# Fitting a helical minibinder to a GNAT-family toxin

A lone arginine stands out in a loop of this binding site, the only fully charged side chain among small, hydrophobic and polar neighbours. It belongs to the target, the GNAT-family toxin component of a putative toxin-antitoxin system from Actinomyces.

Target sequence: MTTPPSGEPPEQLSVRPLRADDDASSFSCGYATLDTWLHKHAWNSQRRRTAATQVLLADTAEPAGHSPILGYYSLASTSITTDELPRRLSRGQIAVLPAILLARLAVDQRLHGRGVGGALLSHAVRTADHAGRVVAARLLVVDAIDDQAASFYQHHGFIPLSRGHSRRRLAAVISHLI

Starting binder, 72 residues: MSEEERKQFEKFFKNVYKQAKKLKKKGLISEETLKKMKEKMEEVLKTGDEEEFAELAEELILFFILLMMSLQ

Backbone model:
Amino acid sequence: MTTPPSGEPPEQLSVRPLRADDDASSFSCGYATLDTWLHKHAWNSQRRRTAATQVLLADTAEPAGHSPILGYYSLASTSITTDELPRRLSRGQIAVLPAILLARLAVDQRLHGRGVGGALLSHAVRTADHAGRVVAARLLVVDAIDDQAASFYQHHGFIPLSRGHSRRRLAAVISHLI
Amino acid sequence: MSEEERKQFEKFFKNVYKQAKKLKKKGLISEETLKKMKEKMEEVLKTGDEEEFAELAEELILFFILLMMSLQ
């Protein structure tokens, strides 16, 4: 039996909701704000229903709370104005649309360069699709932390909302991403 | 808030309530939750306040995100 080479994801990764006893202490994705949010705020946000966080873990035989978190994403909600939307995303009807927000997506530096970010995004999109079908929310919005993140989202089919508030906000019709 | 915007929020709330009723019938949310949801919608609709409409819509979306996650 061989261990995966350094820089490759473990063969057995899974995604599940954050639990109170999950160990975030070693998580480091290269962005202090994303590390700090997971360390200090994610569980409280889960309990208070202000954000919904899913965590990426290696499947091991260890008891809950002993597997380190290797990635996470957080879904939330937001409102977006149609004047922020390019025409291909607009329904052309109302000024304000409720939307699902991918507020945060981060992968531990141990797993960078291995396609884990794209896999985690795919999981986030499927989760958003399931919820969006129930509430008829058709848009998924992201706020990219920098230009590299913005390029990552554009590669995955998100369209920049360059008019309006932020050059780093992007959106997609959820069904077009699956 | 424009009349069109108000009507779109009302349509959104009506759809959410319809979906919540289906989930209650399946045993996935309680009658108490459904009653509180309707009461909050009625309260917010009386205000005519765009910020309160948007806040309720965001709260409802997140409620269903968390519910769907719990069913995984």

Structures and outcomes alike came from computational prediction, and none was measured in an assay.

The binder's third helix made most of the starting contacts, reaching from target Ser77 and Ser79 on a strand to the loop bearing Arg49 and the helix bearing Val134 and Val135. Its first helix met target Ile94 to Val96, Pro98 and the same valine pair. Each trial made swaps in the parent sequence, meaning the best binder so far.

## Trial 1: p.Leu62His + p.Met68Leu + p.Met69Val + p.Gln72Tyr

Under these four swaps, predicted affinity fell sharply. In the parent sequence, Leu62 lay against target Arg49 to Ala51, Met68 against the target helix, and Met69 against target Pro17, Ala52 and Gln54. The binder's terminal Gln72 hydrogen-bonded to target Gln54 and Thr127. The variant could not be placed reliably, and no single swap could be blamed.

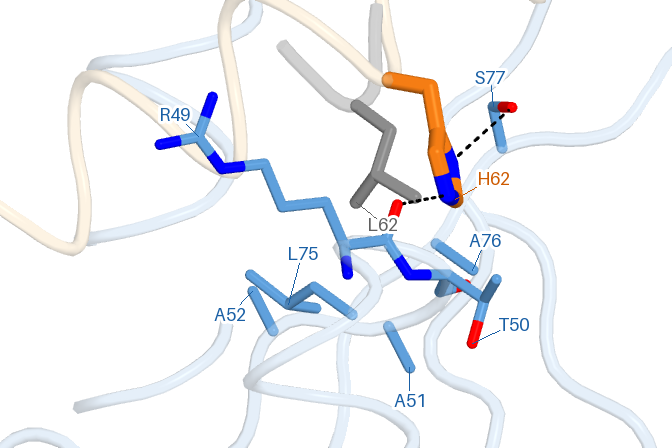
The p.Leu62His swap, with the old side chain gray, the new one orange, and target residues including Arg49, Thr50 and Ala51 blue. Dashes in these pictures mark polar contacts in a single prediction; the text goes by what most predictions agree on, which may be fewer bonds.

## Trial 2: p.Asn15Glu + p.Lys40Glu

This variant showed a large loss in predicted affinity. Binder Asn15, in helix 1, had only grazed target Val134 to Ala136, and binder Lys40, in helix 2, had no lasting contact. No dependable pose emerged. A carboxylate beside a hydrophobic patch may have been costly, but such sparse contacts explained little.

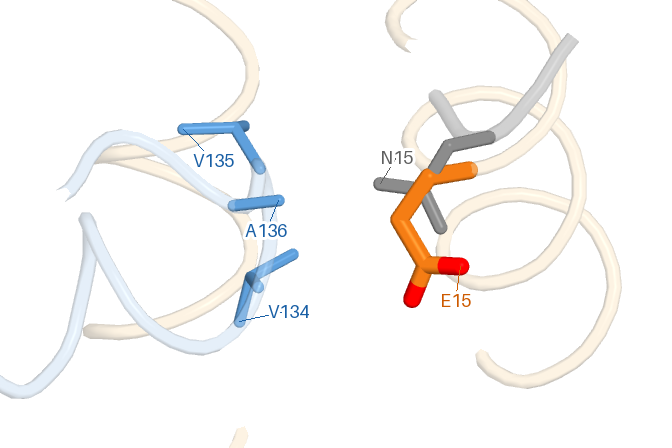
The p.Asn15Glu swap, laid onto the parent pose beside target Val134, Val135 and Ala136.

## Trial 3: p.Thr47Asn

The modelled interface after p.Thr47Asn was plausibly about as stable as before. Neither polar side chain at this helix 2 position engaged the target consistently, which probably explained the indifference. The parent sequence kept Thr47.

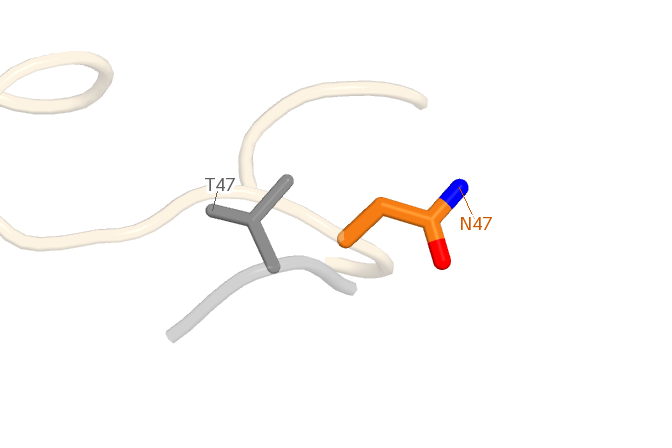
The p.Thr47Asn swap, with no target residue near enough to draw.

## Trial 4: p.Asn15Ile + p.Val16Ile + p.Ala54Gln + p.Leu62Val

Following these swaps, the complex was predicted to be far less stable. The binder adopted a different pose, in which its residue 62 left the target's Arg49 loop for Leu139. Binder residue 16 lost its packing against target Val135, and the faint contacts of binder residues 15 and 54 vanished. Which swap drove the move was unclear.

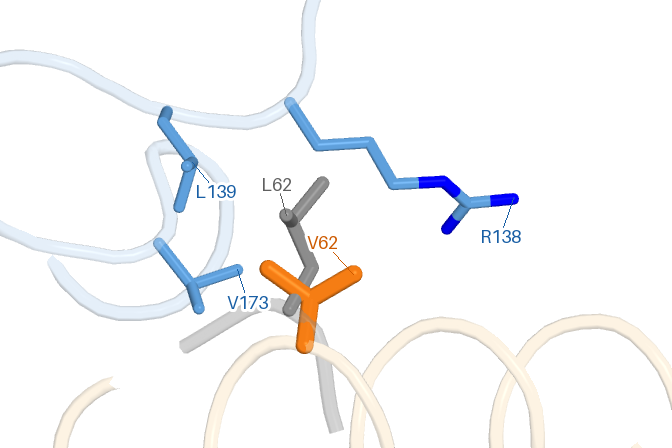
The p.Leu62Val swap near target Arg138, Leu139 and Val173, with the old binder laid onto the new pose.

## Trial 5: p.Glu5Leu + p.Glu58Asp + p.Phe64Leu

Once these swaps were made, binding was expected to drop far below that of the parent sequence. Binder Glu58 had hydrogen-bonded to target Ser77 and Ser79, while binder Glu5 met target Ala95 and binder Phe64 covered the target's valine pair. Aspartate, one methylene shorter, might not have reached Ser79, but there was no trustworthy pose in which to check.

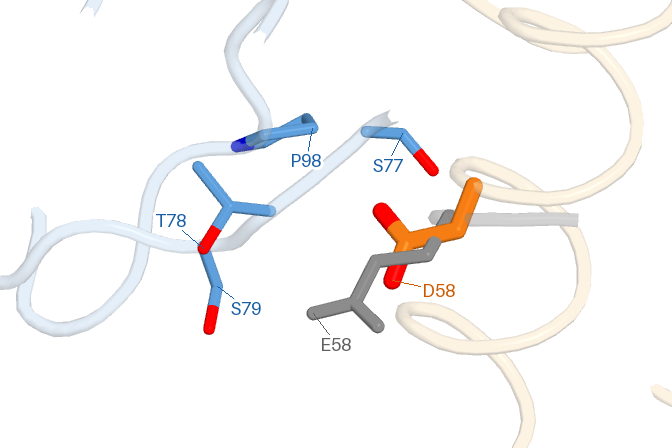
The p.Glu58Asp swap beside target Ser77, Thr78, Ser79 and Pro98.

## Trial 6: p.Phe12Ile + p.Gln19Ile + p.Met68His

Under this trio, computed affinity went down steeply. Binder Phe12 had rested on target Pro98, binder Gln19 on target Val134, and binder Met68 on target His130, Ala131 and Val134. Aromatic rings pack well against proline, and methionine moulds to nonpolar surfaces better than histidine, so either loss could have mattered. The variant's placement remained uncertain.

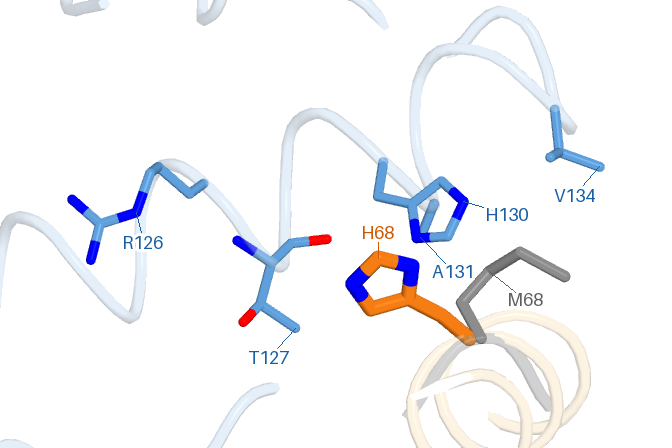
The p.Met68His swap, laid onto the parent pose near target His130, Ala131 and Val134.

## Trial 7: p.Asn15Met + p.Val16Phe + p.Leu66Ile

Modelled against the target, this variant suffered a large loss in affinity. Binder Val16 had touched target Val135, and binder Leu66 had lain against target Arg49 and Ala52. The bulkier phenylalanine may have crowded helix 1, although without a reliable pose that remained a guess.

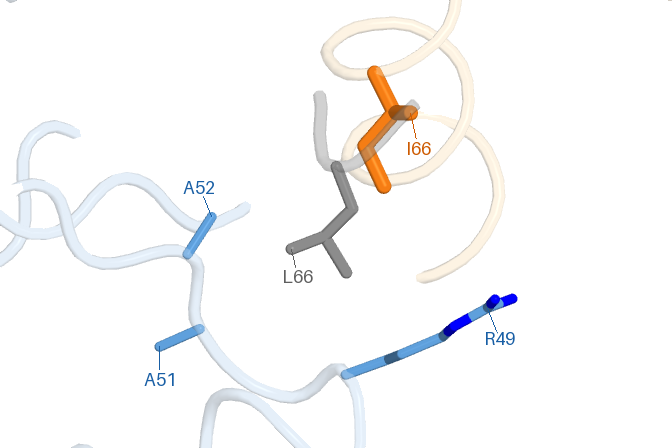
The p.Leu66Ile swap, laid onto the parent pose beside target Arg49, Ala51 and Ala52.

## Trial 8: p.Gln8Val + p.Ile65Tyr + p.Leu66Glu + p.Met69Asn

The predicted interface after these swaps was plausibly much less stable, and no convincing pose was found. Binder Ile65 had occupied a hydrophobic patch formed by target Leu75, Ile100 and Ala131, where tyrosine may have been too large. Binder residues 66 and 69, both formerly against target Ala52, turned polar at the same time, and binder residue 8 changed beside target Ile94.

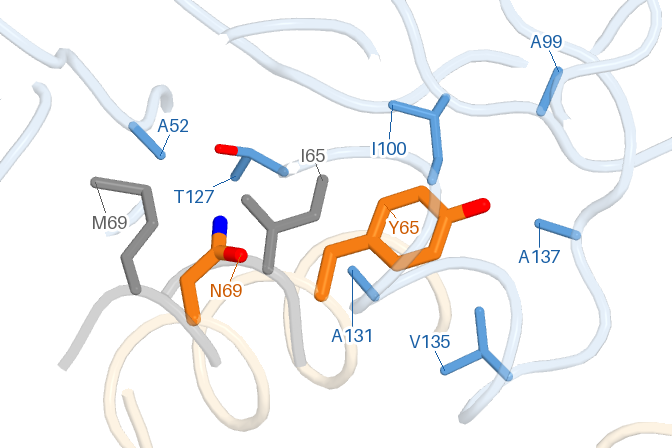
The p.Ile65Tyr + p.Met69Asn swaps, laid onto the parent pose near target Ala52, Ile100, Thr127 and Ala131.

## Trial 9: p.Ala54Arg

Following p.Ala54Arg, the modelled complex was more stable. Alanine at this helix 3 position had scarcely reached target Ser79, whereas arginine packed against it. No salt bridge appeared, so reach probably mattered more than charge. This variant replaced the starting design as the parent sequence.

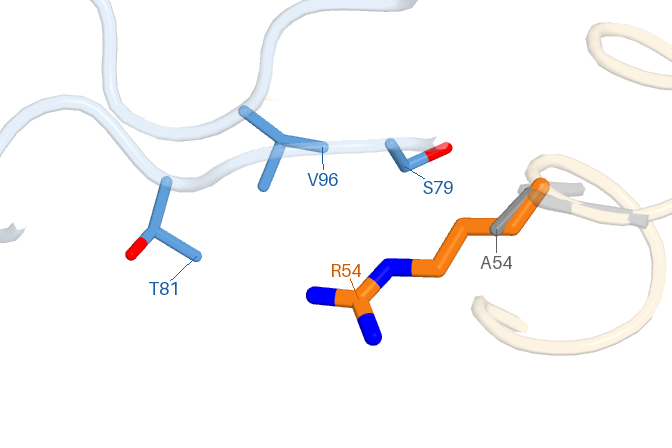
The p.Ala54Arg swap beside target Ser79, Thr81 and Val96.

## Trial 10: p.Arg54Thr + p.Phe64Ile + p.Ile65Val

With these swaps in place, binding was expected to stay roughly level. Binder Thr54 only brushed target Ser79, but binder Ile64 added target Ala131 to the valine pair, and binder Val65 kept isoleucine's partners. Binder Met69 also gained target Leu75 and Thr127. Gains and losses may have cancelled, and the parent sequence was retained.

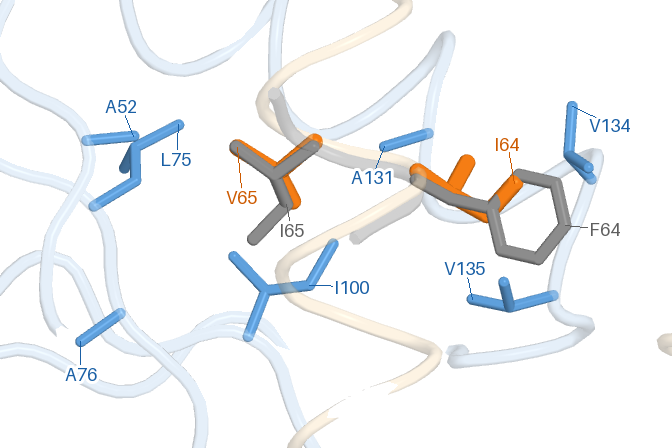
The p.Phe64Ile + p.Ile65Val swaps among target Leu75, Ile100, Ala131, Val134 and Val135.

## Trial 11: p.Ala57Tyr + p.Phe64Val

Under this pair, predicted affinity dropped a long way. Binder Tyr57 still met target Pro98, and helix 3 gained contacts, including Val64 with target Ala131. In helix 1, however, Glu5, Phe9 and Phe12 lost target Ala95, Val96 and Pro98, respectively. The tyrosine may have displaced Phe12 from the proline they shared, though it was not tested alone.

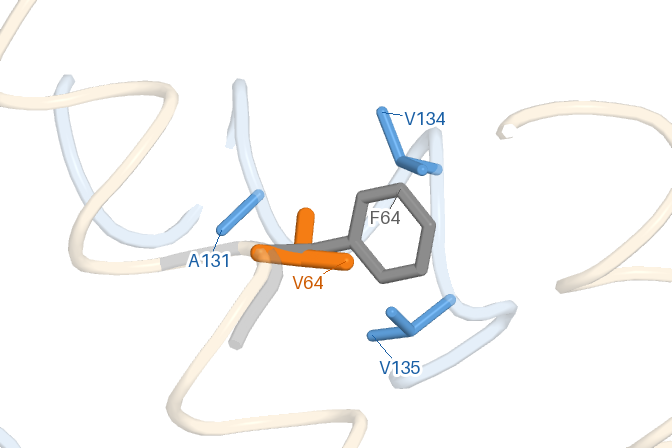
The p.Phe64Val swap beside target Ala131, Val134 and Val135.

## Trial 12: p.Asn15Leu

Variant p.Asn15Leu gave a large loss in computed affinity. In the current parent sequence, Asn15 hydrogen-bonded to the backbone of target Val134. A leucine side chain cannot do that, and the binder settled in another pose with Leu15 making no stable contact. The bond may have helped position helix 1 in this background.

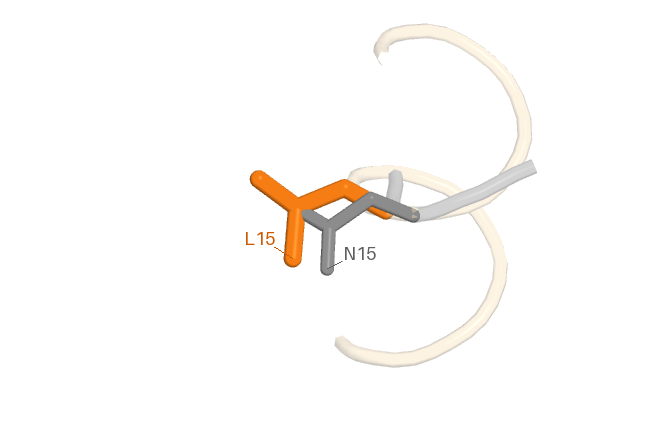
The p.Asn15Leu swap, with the old binder laid onto the new pose and no target residue close enough to draw.

## Trial 13: p.Asn15Leu + p.Arg54Leu + p.Glu58Leu + p.Leu60Ile

The modelled interface after these swaps was plausibly less stable. Binder Leu58 kept the backbone hydrogen bond to target Ser77 but lost glutamate's bonds to target Ser79, a likely cost. Binder Glu5, Phe9 and Phe12 also lost packing. Meanwhile, binder Leu54 reached target Val96, and binder Ile60 stayed marginal beside target Val135. Binder Leu15 now rested on target Ala136, suggesting that its effect depended on the accompanying swaps.

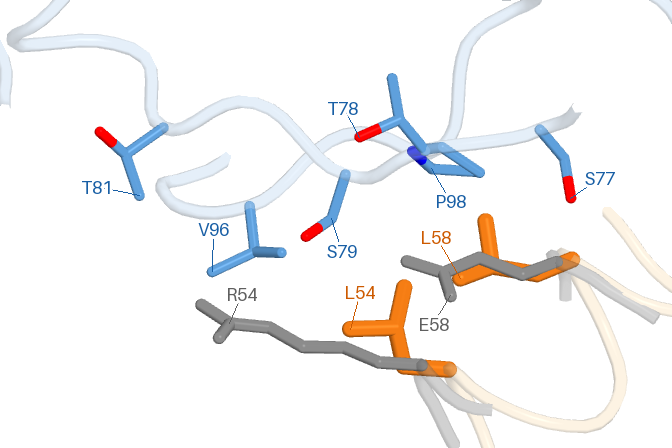
The p.Arg54Leu + p.Glu58Leu swaps near target Ser77, Ser79, Val96 and Pro98.

## Trial 14: p.Glu5Gln + p.Arg54Ile

Following this pair, the complex was predicted to be more stable. Binder Gln5 hydrogen-bonded to the backbone of target Ala95 and Val96, where glutamate had merely packed. An amide can donate as well as accept hydrogen bonds, which suits exposed backbone. Binder residue 54 traded target Ser79 for hydrophobic Val96, a contact that binder Phe9 lost. Either swap could have supplied the gain, and both entered the parent sequence.

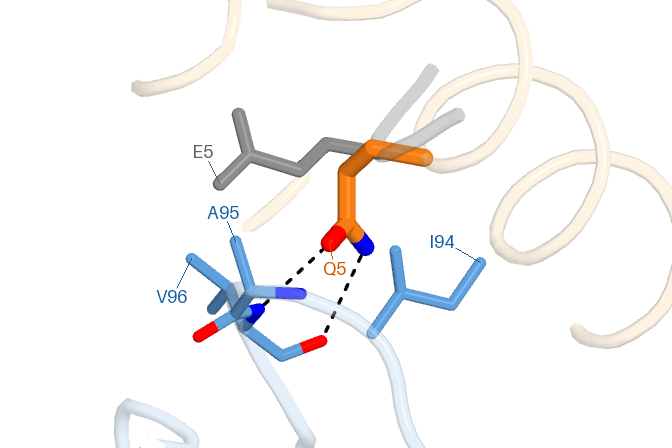
The p.Glu5Gln swap beside target Ile94, Ala95 and Val96.

## Trial 15: p.Glu4Asp + p.Ile54Glu + p.Phe64Ile + p.Leu66Glu

Once these swaps were introduced, binding was expected to decrease greatly, and the binder could not be positioned with confidence. Carboxylates replaced hydrophobic side chains that had met target Val96, Arg49 and Ala52. They seemed likelier causes than the other swaps, since binder Glu4 had hardly touched target Ile94 and binder Ile64 had been tolerated in trial 10. A nearby arginine does not guarantee that an acid will fit.

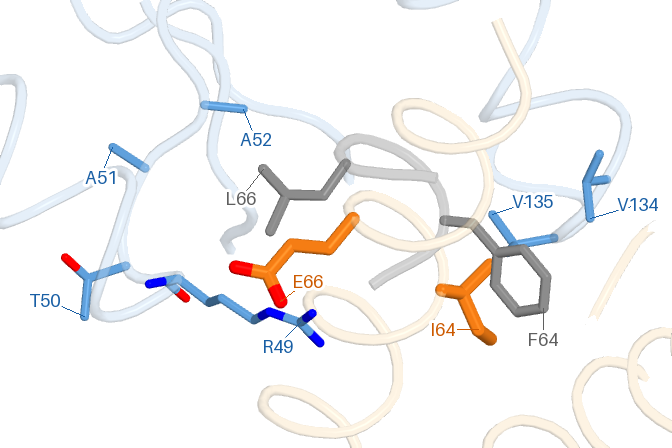
The p.Phe64Ile + p.Leu66Glu swaps, laid onto the parent pose near target Arg49, Ala52, Val134 and Val135.

## Trial 16: p.Val16Ala + p.Thr33Glu + p.Ile61Leu + p.Leu66Val

Under these swaps, predicted affinity went up. Binder Leu61 kept target Ser77, Pro98 and Ala99 and added Ile100 and Ala137, suggesting a better fit of shape. Binder Glu33, in helix 2, brought an opposite charge just within reach of target Arg49. The smaller Ala16 and Val66 eased the binder away from target Val135 and Ala52, and binder Asn15 lost its hydrogen bond, while binder Phe9 regained target Val96. Credit could not be divided, and all four swaps were carried forward.

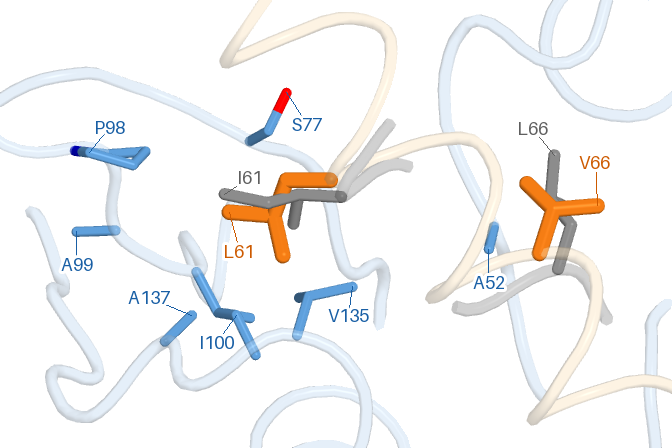
The p.Ile61Leu + p.Leu66Val swaps among target Ala52, Ser77, Pro98, Ile100 and Ala137.

## Trial 17: p.Glu33Lys + p.Leu61Met

This variant returned a large loss in predicted affinity. Binder Lys33 placed a positive charge close to target Arg49. Binder Met61 kept leucine's partners and added target Val135, while binder Met69 lost target Thr127. Charge repulsion was the simplest explanation, though a poorer fit of methionine could not be excluded.

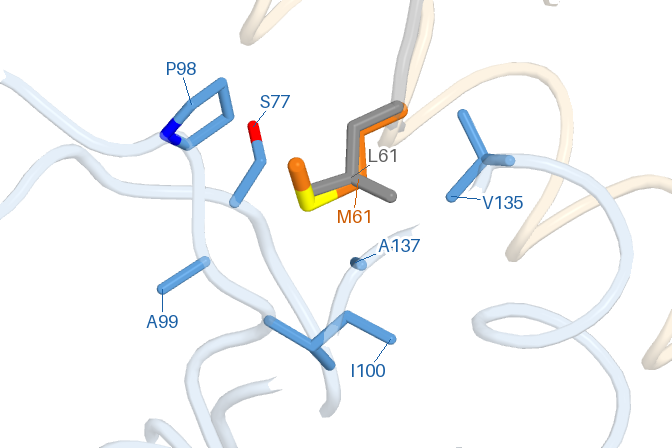
The p.Leu61Met swap among target Ser77, Pro98, Ile100, Val135 and Ala137.

## Trial 18: p.Met41Ile + p.Ile65Val + p.Met69Ala

The modelled interface after these swaps was plausibly more stable. Binder Val65 retained target Leu75, Ile100 and Ala131, while binder Ala69 only skimmed the surface around target Ala52 and Gln54 that methionine had covered. Binder residue 41, in helix 2, remained outside the interface, and binder Glu58 gained packing against target Ser79. Smaller side chains may have let helix 3 seat better, but the contacts did not fully explain the gain. All three swaps were kept.

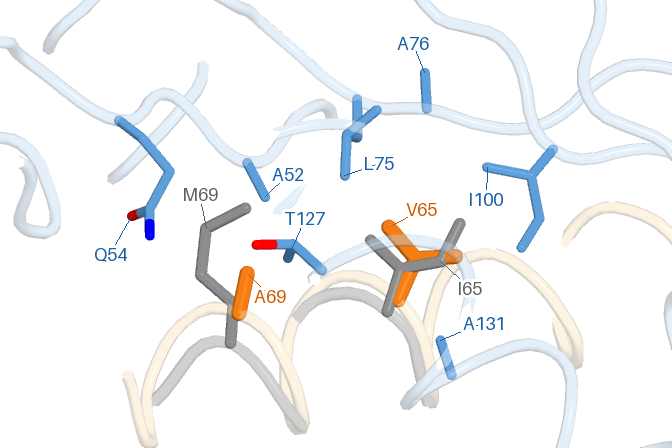
The p.Ile65Val + p.Met69Ala swaps near target Ala52, Gln54, Leu75, Ile100 and Ala131.

## The final design

The trial 18 variant was the best overall, with far better predicted binding than the start. It carried p.Glu5Gln + p.Val16Ala + p.Thr33Glu + p.Met41Ile + p.Ala54Ile + p.Ile61Leu + p.Ile65Val + p.Leu66Val + p.Met69Ala. In its confidently modelled interface, binder Glu33 formed a salt bridge with target Arg49.

Final sequence: MSEEQRKQFEKFFKNAYKQAKKLKKKGLISEEELKKMKEKIEEVLKTGDEEEFIELAEELLLFFVVLMASLQ

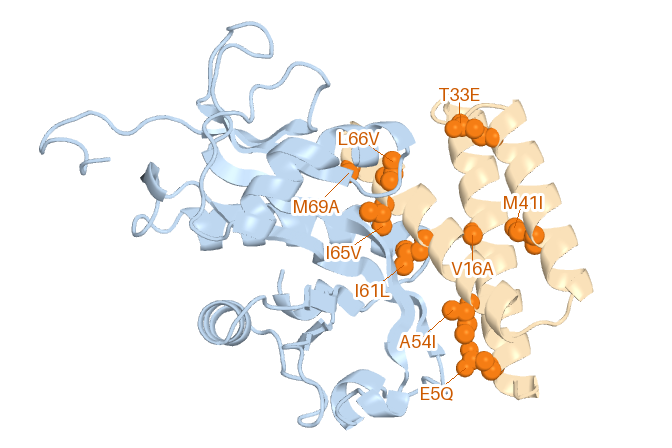
The whole final complex, with the target pale blue, the binder pale orange and side chains that differ from the start as orange spheres.

## What this target wants from a binder

The predictions favored a hydrophobic face on binder helix 3: Ile54 against target Val96, Leu61 against target Pro98 to Ile100, and Val65 against target Leu75, Ile100 and Ala131. Binder Phe64 and Met68 covered the target helix, while smaller side chains sufficed at binder positions 16, 66 and 69. An aromatic Phe12 and a small Ala57 on the binder shared target Pro98.

Around that core, they favored matched polar partners: binder Gln5 for the backbone of target Val96, binder Glu58 for target Ser79, binder Gln72 for target Thr127 and His130, and binder Glu33 for target Arg49.

Most swaps came in groups, so the cautions remain inferences. The predictions disfavored binders with bulky rings at 16, 57 or 65, acids at 54 or 66, replacements for Glu58, Leu62 or Asn15, or a positive charge at 33 facing the target's arginine.